Interviewer: The target is a three-helix bundle dimerization domain-containing protein from Streptacidiphilus.

Target sequence: MPDESPHAAALDIPPDAPPEESPGEPPDEPPDESPDDGAVRDVTVRLETAYRDRCSPEQVSAAVSAAFEKFKDSRIRDFVPVLAERSARVALDGQARAGQRP

Starting nanobody, numbered sequentially: QVQLQESGGGSVQAGGSLTLSCAASGYISSIRLIGWFRQAPGKENEGVAAIRIRSGRITYADSVKGRFTISRDNAKDTVYLRMNSLKPEDTAIYYCASGARDPETGMWNYYWGQGTQVTVSS

The two are predicted to dock like this:
């Protein structure tokens, strides 16, 4: 019987190879992706676009920098950009409300 | 894009227990990080517990370690936070949040639920 079965197919690939280290993954394969050094820049670009009619680029940059600094010692470091973007949006919403309305 | 919906919040006496749920929908296969955050009145938002999806690695904030347990169902679309030995200091709005990686750009996108209130009375 041919062992089509590694790819008989659904069974070749144990679909249940959950966090117990997928079969066929060598120990040196990276287990996960994480936000990288570009997170500050990516958040800044996103918020510059979102607030371009309400806040200056300097206000956006300052809010993002302050937010990342505030959370830099977070225990769950991969989530620093999540916290920072949320915090920067709150700050910018407050500045936009105080400065001008549509 | 990913949508997150929390449930299970409420009021409880100190020493009690609650379990929060976070149902994820949309492009859940793009999620790489998922966890719970909380914001108490007058305080900054803080991470409570998180799972890295591929490895299953879990990290807790020191203030909840030993009392809270994060877990994920087999279908991989729901994440739970079991909270035991609750204290008044645990009173907060609890948010489910995730980080997902856009396969086209490599850019990370962050998604939040609307939050669920947990109130712990003396």
């Amino acid at each position: 019987m041919p062992d089509e079965s590694p790819h008989a197919a659904a069974l070749d690939i144990p679909p249940d190879a959950p966090p117990e280290e997928s079969p066929g993954e060598p120990p040196d394969e990276p287990p996960d992706e994480s936000p990288d050094d570009g997170a500050v820049r990516d958040v800044t670009v996103r918020l510059e676009t979102a607030y371009r009619d309400r806040c200056s680029p300097e206000q956006v940059s300052a809010a993002v920098s302050a937010a990342f600094e505030k959370f830099k010692d977070s225990r769950i470091r991969d989530f620093v950009p999540v916290l920072a973007e949320r915090s920067a949006r709150v700050a910018l919403d407050g500045q936009a409300r105080a400065g001008q309305r549509p | 894009q990913v949508q997150l919906q929390e449930s299970g919040g409420g009021s409880v006496q100190a020493g009690g227990s609650l379990t929060l749920s976070c149902a994820a929908s949309g492009y859940i296969s793009s999620i790489r990080l998922i966890g719970w955050f909380r914001q108490a009145p007058g305080k900054e938002n803080e991470g409570v517990a998180a799972i890295r999806i591929r490895s299953g690695r879990i990290t807790y904030a020191d203030s909840v370690k030993g009392r809270f347990t994060i877990s994920r169902d087999n279908a991989k679309d729901t994440v739970y936070l079991r909270m035991n030995s609750l204290k008044p200091e645990d009173t907060a709005i609890y948010y489910c949040a995730s980080g997902a990686r856009d396969p086209e750009t490599g850019m990370w996108n962050y998604y939040w639920g609307q939050g669920t209130q947990v109130t712990v009375s003396s």

Designer: All structures and effects on binding here are a model's predictions, presumably reasonable guesses but not measurements.

Interviewer: What happens with R52G+G56D in the binder's CDR2?

Designer: R52 forms a salt bridge with the target's D78, while G56 has no lasting contact. The variant is predicted to be harmful. Neither new residue engages the target. Losing a positive charge and adding a negative one may suit this acidic region poorly, but the two effects can't be separated.

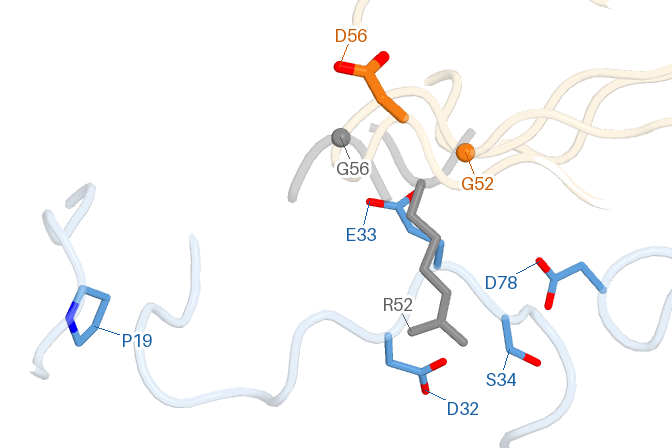
R52G+G56D near the target's D32, E33 and D78, with old side chains gray, new ones orange and target residues blue. Here and below, any dashes link polar atoms that lie close in one sampled model; the description keeps to bonds found in a majority of the models.

Interviewer: And R52A+M107E?

Designer: Again R52 starts out paired with D78, and M107 in CDR3 rests against the target's D42. Computed binding goes down. Both contacts vanish and the binder repositions. Glutamate may be unwelcome beside an aspartate, though either mutation could be responsible.

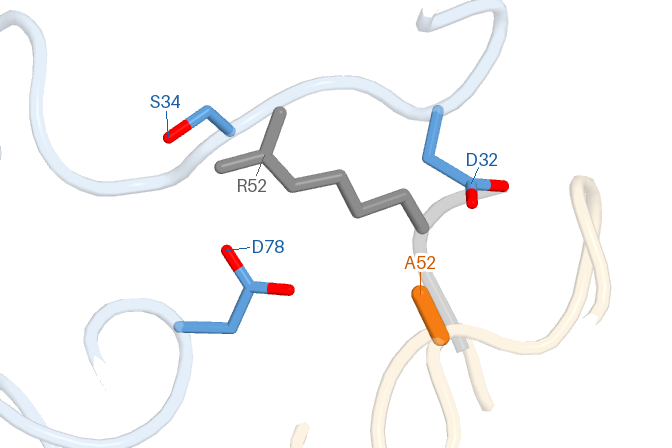
R52A with the target's D32, S34 and D78.

Interviewer: What about R54K, in CDR2?

Designer: R54 lies against the target's P31. The swap is predicted to be harmless, with no real gain. Lysine keeps the charge and meets the target's I13 instead, in an altered pose. The starting sequence remains the working design.

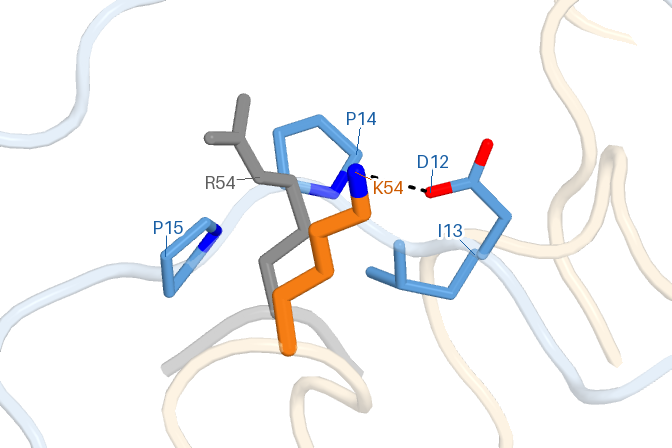
R54K near the target's D12, I13 and P14, with the old binder laid onto the new pose.

Interviewer: How does L33P fare in CDR1?

Designer: L33 touches the target's D78 and F79. Proline is predicted to destabilize the complex. It keeps D78 but loses F79, and the binder moves. Its short ring probably covers less of the hydrophobic surface, and it may also strain the backbone.

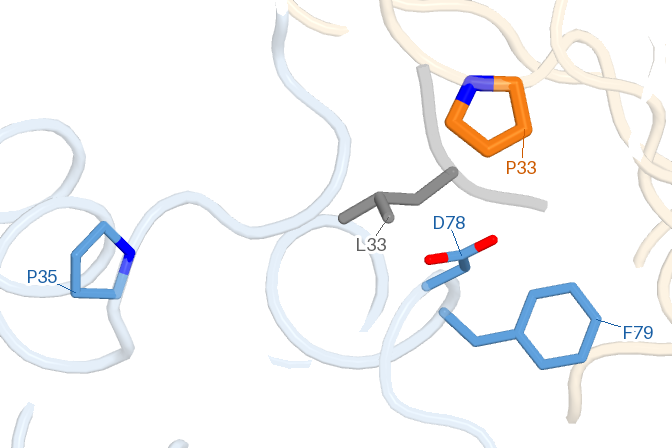
L33P beside the target's D78 and F79.

Interviewer: And L33W?

Designer: This replaces the same leucine against D78 and F79. Computed binding goes up sharply, and the variant becomes the working design. Tryptophan keeps both contacts and also reaches the target's V82, while the binder's R52 gains a salt bridge to the target's E29. The broad aromatic ring likely buries more of the greasy helix face.

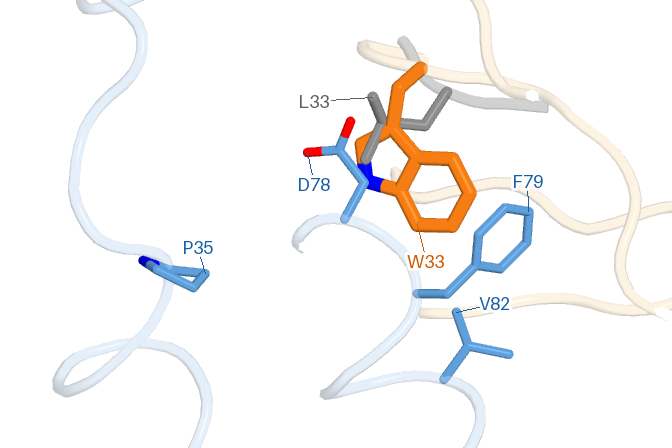
L33W with the target's D78, F79 and V82.

Interviewer: What does G35A+R52K do on top of that?

Designer: G35 in CDR1 only grazes the target's F79, and R52 now bridges to the target's E29, D32 and D78. The pair is predicted to be very harmful. Alanine presses against F79, lysine keeps only the D78 bridge, and W33 loses D78 as the binder resettles. The added methyl may crowd a close fit, or lysine may be unable to serve several acids at once.

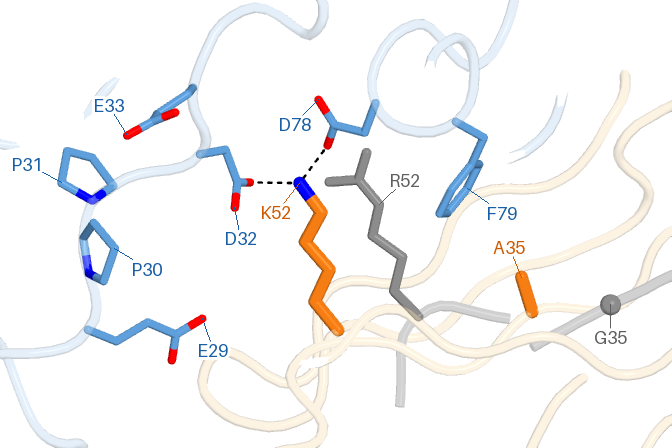
G35A+R52K with the target's E29, D32, D78 and F79.

Interviewer: What about R54K with W33 in place?

Designer: Here R54 lies against the target's D28 and forms a salt bridge with it. Computed binding hardly changes. Lysine only brushes D28, and R52 loses its bridge to E29, so these pairings with the acidic loop seem to count for little. The mutation isn't kept.

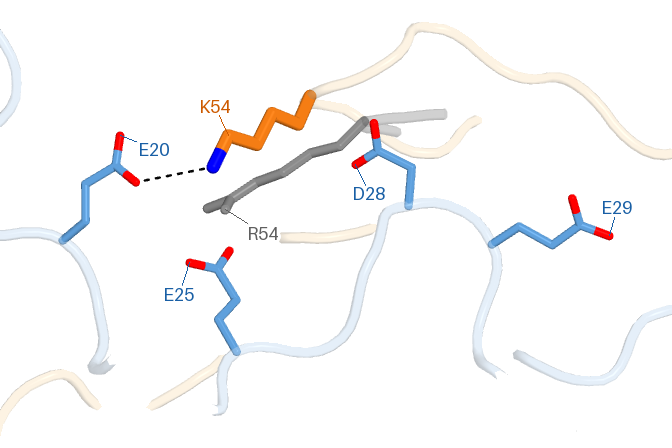
R54K near the target's D28 and E29.

Interviewer: And R54K+W108S?

Designer: R54 starts with that D28 bridge, and W108 in CDR3 makes backbone hydrogen bonds to the target's D42 and R46. This variant is predicted to stabilize the complex, and both mutations enter the working design. K54 has no stable partner, but S108 keeps the backbone bonds and adds a hydrogen bond to the target's D36. In the adjusted pose, the binder's Y95 and W112 gain contacts with the target's R86 and R89, respectively. Since R54K alone is neutral, serine is the likelier cause, perhaps because a small polar group fits this acidic spot.

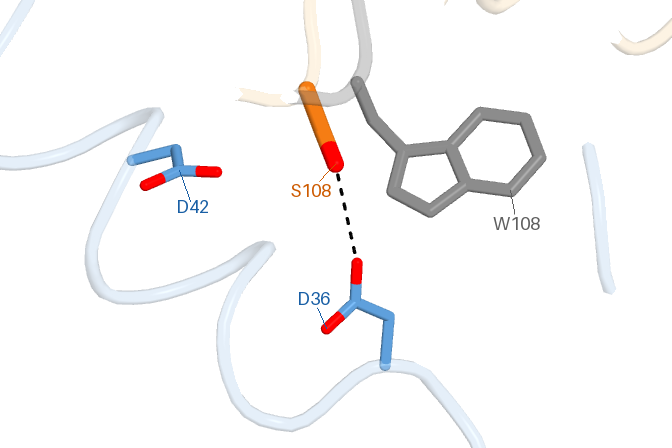
W108S with the target's D36 and D42.

Interviewer: What comes of S98Y, in CDR3?

Designer: S98 makes glancing contact with the target's V82. Computed binding drops. Tyrosine finds no consistent partner on the target, and the contacts don't explain the loss.

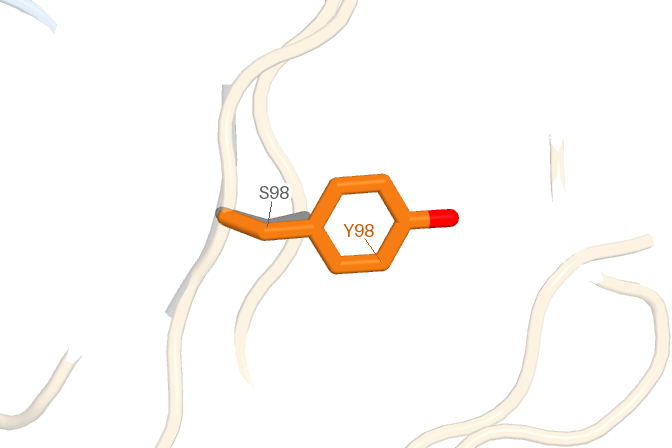
S98Y, with the old binder laid onto the new pose and no target residue close enough to draw.

Interviewer: How about R52S+T59S?

Designer: In CDR2, R52 pairs with the target's D78 and T59 sits against its I76. The combination is predicted to be harmless. S59 still touches I76, while S52 gives up the salt bridge and the binder shifts. That bridge therefore looks dispensable here, which cautions against blaming the earlier losses on position 52 alone. The working design stands.

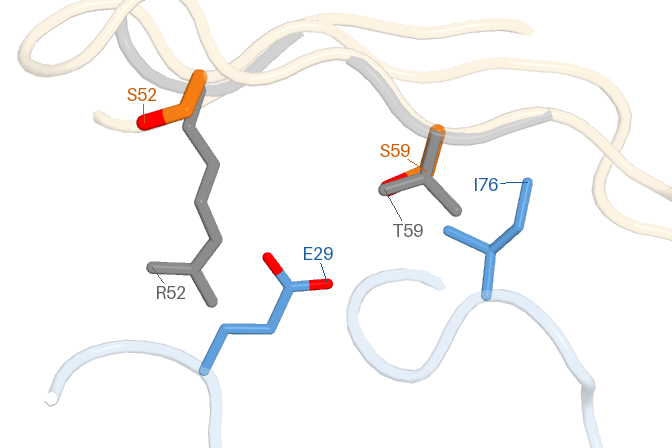
R52S+T59S near the target's E29 and I76, with the old binder laid onto the new pose.

Interviewer: And S55T?

Designer: In the working design, this CDR2 serine has no regular contact with the target. Computed binding stays about level, so serine remains. In a changed pose, threonine skims the target's P26 and E29, probably too lightly to matter.

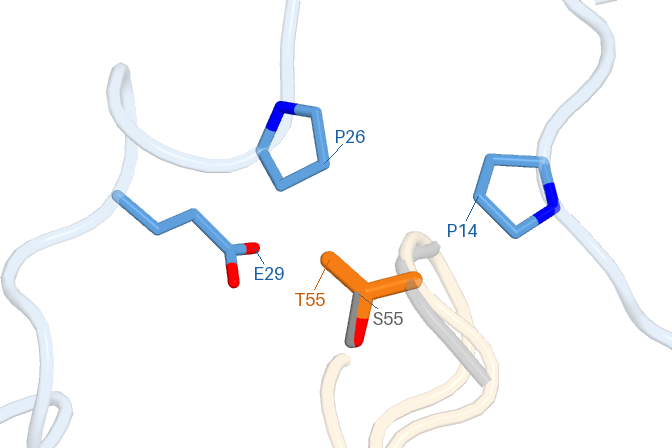
S55T near the target's P26 and E29, with the old binder laid onto the new pose.

Interviewer: What does S108K do?

Designer: S108 hydrogen bonds to the target's D36 and, through the backbone, to D42 and R46. Lysine is predicted to be harmless but no better, and isn't adopted. The binder moves, and the new side chain bonds to the backbone of the target's D37 and leans on D42. The backbone bonds to D42 and R46 persist with tryptophan, serine and lysine alike, and either polar side chain appears to suit the acidic surroundings.

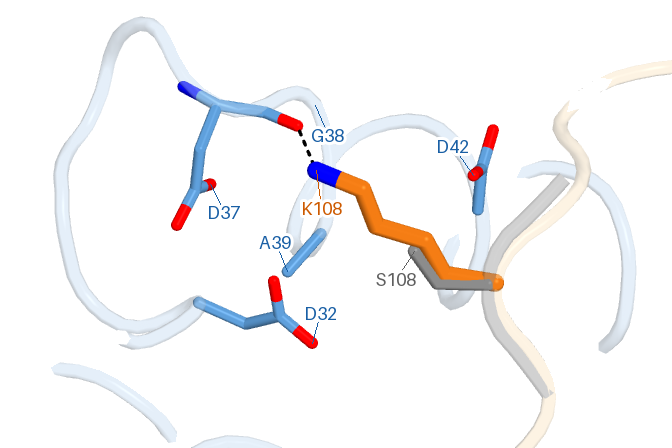
S108K with the target's D37 and D42, with the old binder laid onto the new pose.

Interviewer: What about T59A+G106N?

Designer: T59 touches the target's I76, and G106 in CDR3 just reaches its D42. Computed binding is essentially unchanged, and neither mutation is kept. The pose moves, yet alanine still meets I76 and asparagine only grazes D42. Position 59 apparently doesn't need its hydroxyl.

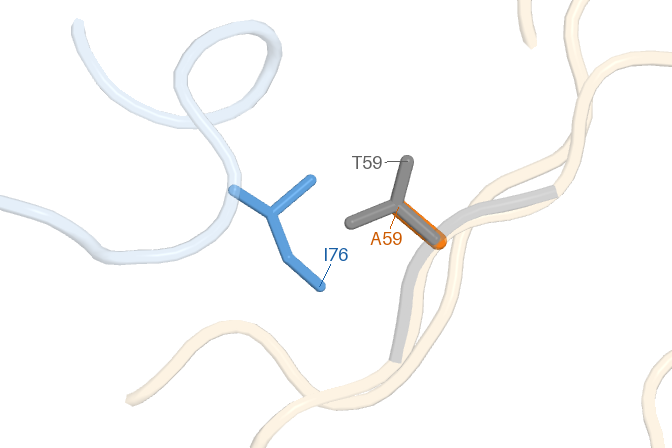
T59A beside the target's I76, with the old binder laid onto the new pose.

Interviewer: And R57H, in CDR2?

Designer: R57 lies along the target's P30. The mutation is predicted to neither stabilize nor destabilize the complex appreciably, so arginine stays. Histidine faintly touches the target's E29, and the repositioned binder loses A50's contact with F79 and Y95's hydrogen bond to R86. The target's proline-rich loop again seems undemanding.

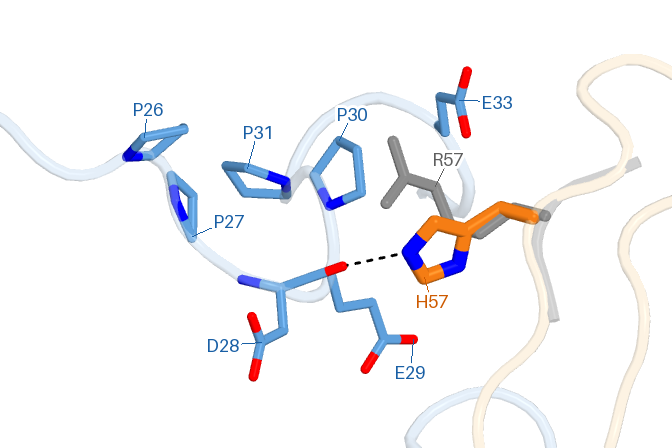
R57H beside the target's E29, P30 and P31.

Interviewer: What happens with W33A+I58A?

Designer: W33 covers the target's D78, F79 and V82, whereas I58 in CDR2 has no persistent contact. Computed binding falls steeply. A33 still touches D78 and F79 but misses V82, and A58 touches nothing consistently. As the binder shifts, its F37 and Y95 lose interactions with the target's R86, and its E44 leaves the target's F71. Removing the large ring is the likely cause, given the effect of L33W, although I58A might also disturb the nanobody's fold.

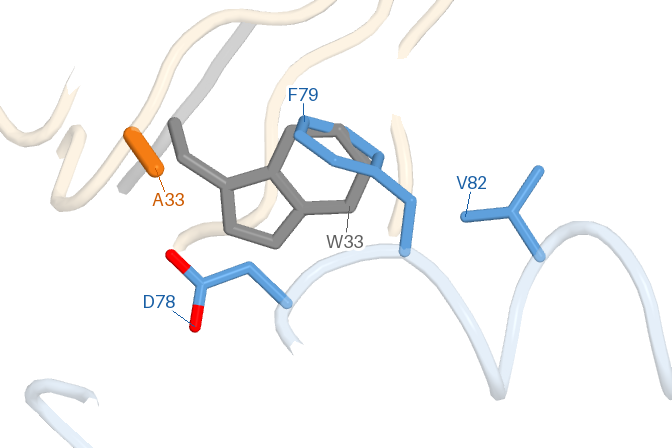
W33A with the target's D78, F79 and V82.

Interviewer: And A50Y+Y110W?

Designer: A50 in CDR2 sits against the target's F79, and Y110 in CDR3 against its V43, P81 and V82. The variant is predicted to destabilize the complex severely. Both new residues gain contacts: Y50 hydrogen bonds to the target's D78 while touching it and F79, and W110 extends to the target's R46 and E85. But the pose changes and W33 loses both D78 and F79. The added bulk plausibly displaces a more valuable residue, though neither mutation appears alone.

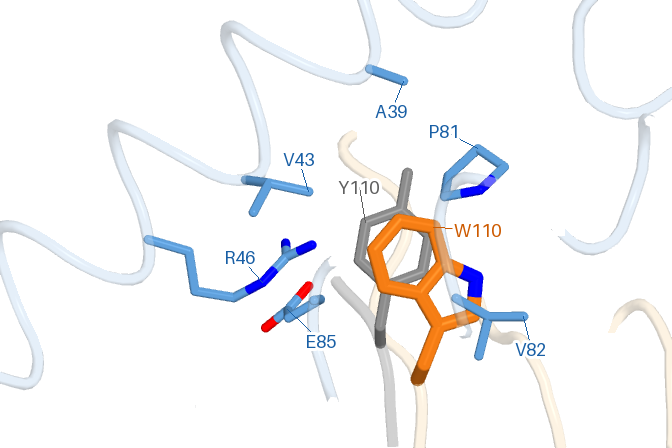
Y110W with the target's V43, R46, P81, V82 and E85.

Interviewer: Which design comes out best overall?

Designer: The one carrying L33W+R54K+W108S, whose computed binding is far above that of the start.

Its sequence is: QVQLQESGGGSVQAGGSLTLSCAASGYISSIRWIGWFRQAPGKENEGVAAIRIKSGRITYADSVKGRFTISRDNAKDTVYLRMNSLKPEDTAIYYCASGARDPETGMSNYYWGQGTQVTVSS

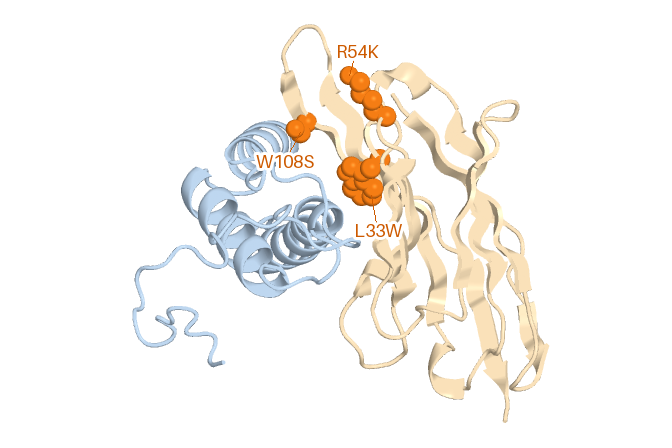
The whole final complex, with the target pale blue, the binder pale orange and the side chains that differ from the start as orange spheres.

Interviewer: So what does this target want from a binder?

Designer: The predictions favor hydrophobic coverage of the helix face bearing the target's F79, P81, V82 and L83. The clearest preference is a large aromatic residue at binder position 33, over leucine or proline and probably alanine. The binder's F37 and Y110 share that surface, with small A50 and A97 against F79, while its Y95 and W112 meet the target's R86.

In CDR3, they favor a polar residue at 108, serine or lysine, with backbone bonds to the target's D42 and R46. At the rim, the binder's E44 and D62 pair with the target's K70 and R75, though no variant probes those bridges. CDR2 positions 54, 55, 57 and 59 tolerate the substitutions tried, and even R52 can be dispensable.

The predictions argue against shrinking position 33 or placing tyrosine at 98. More tentatively, since these mutations come in pairs, they disfavor new acids at 56 and 107 and extra bulk at 35, 50 or 110. Additional contacts seem a poor trade when they pull W33 off the target's helix.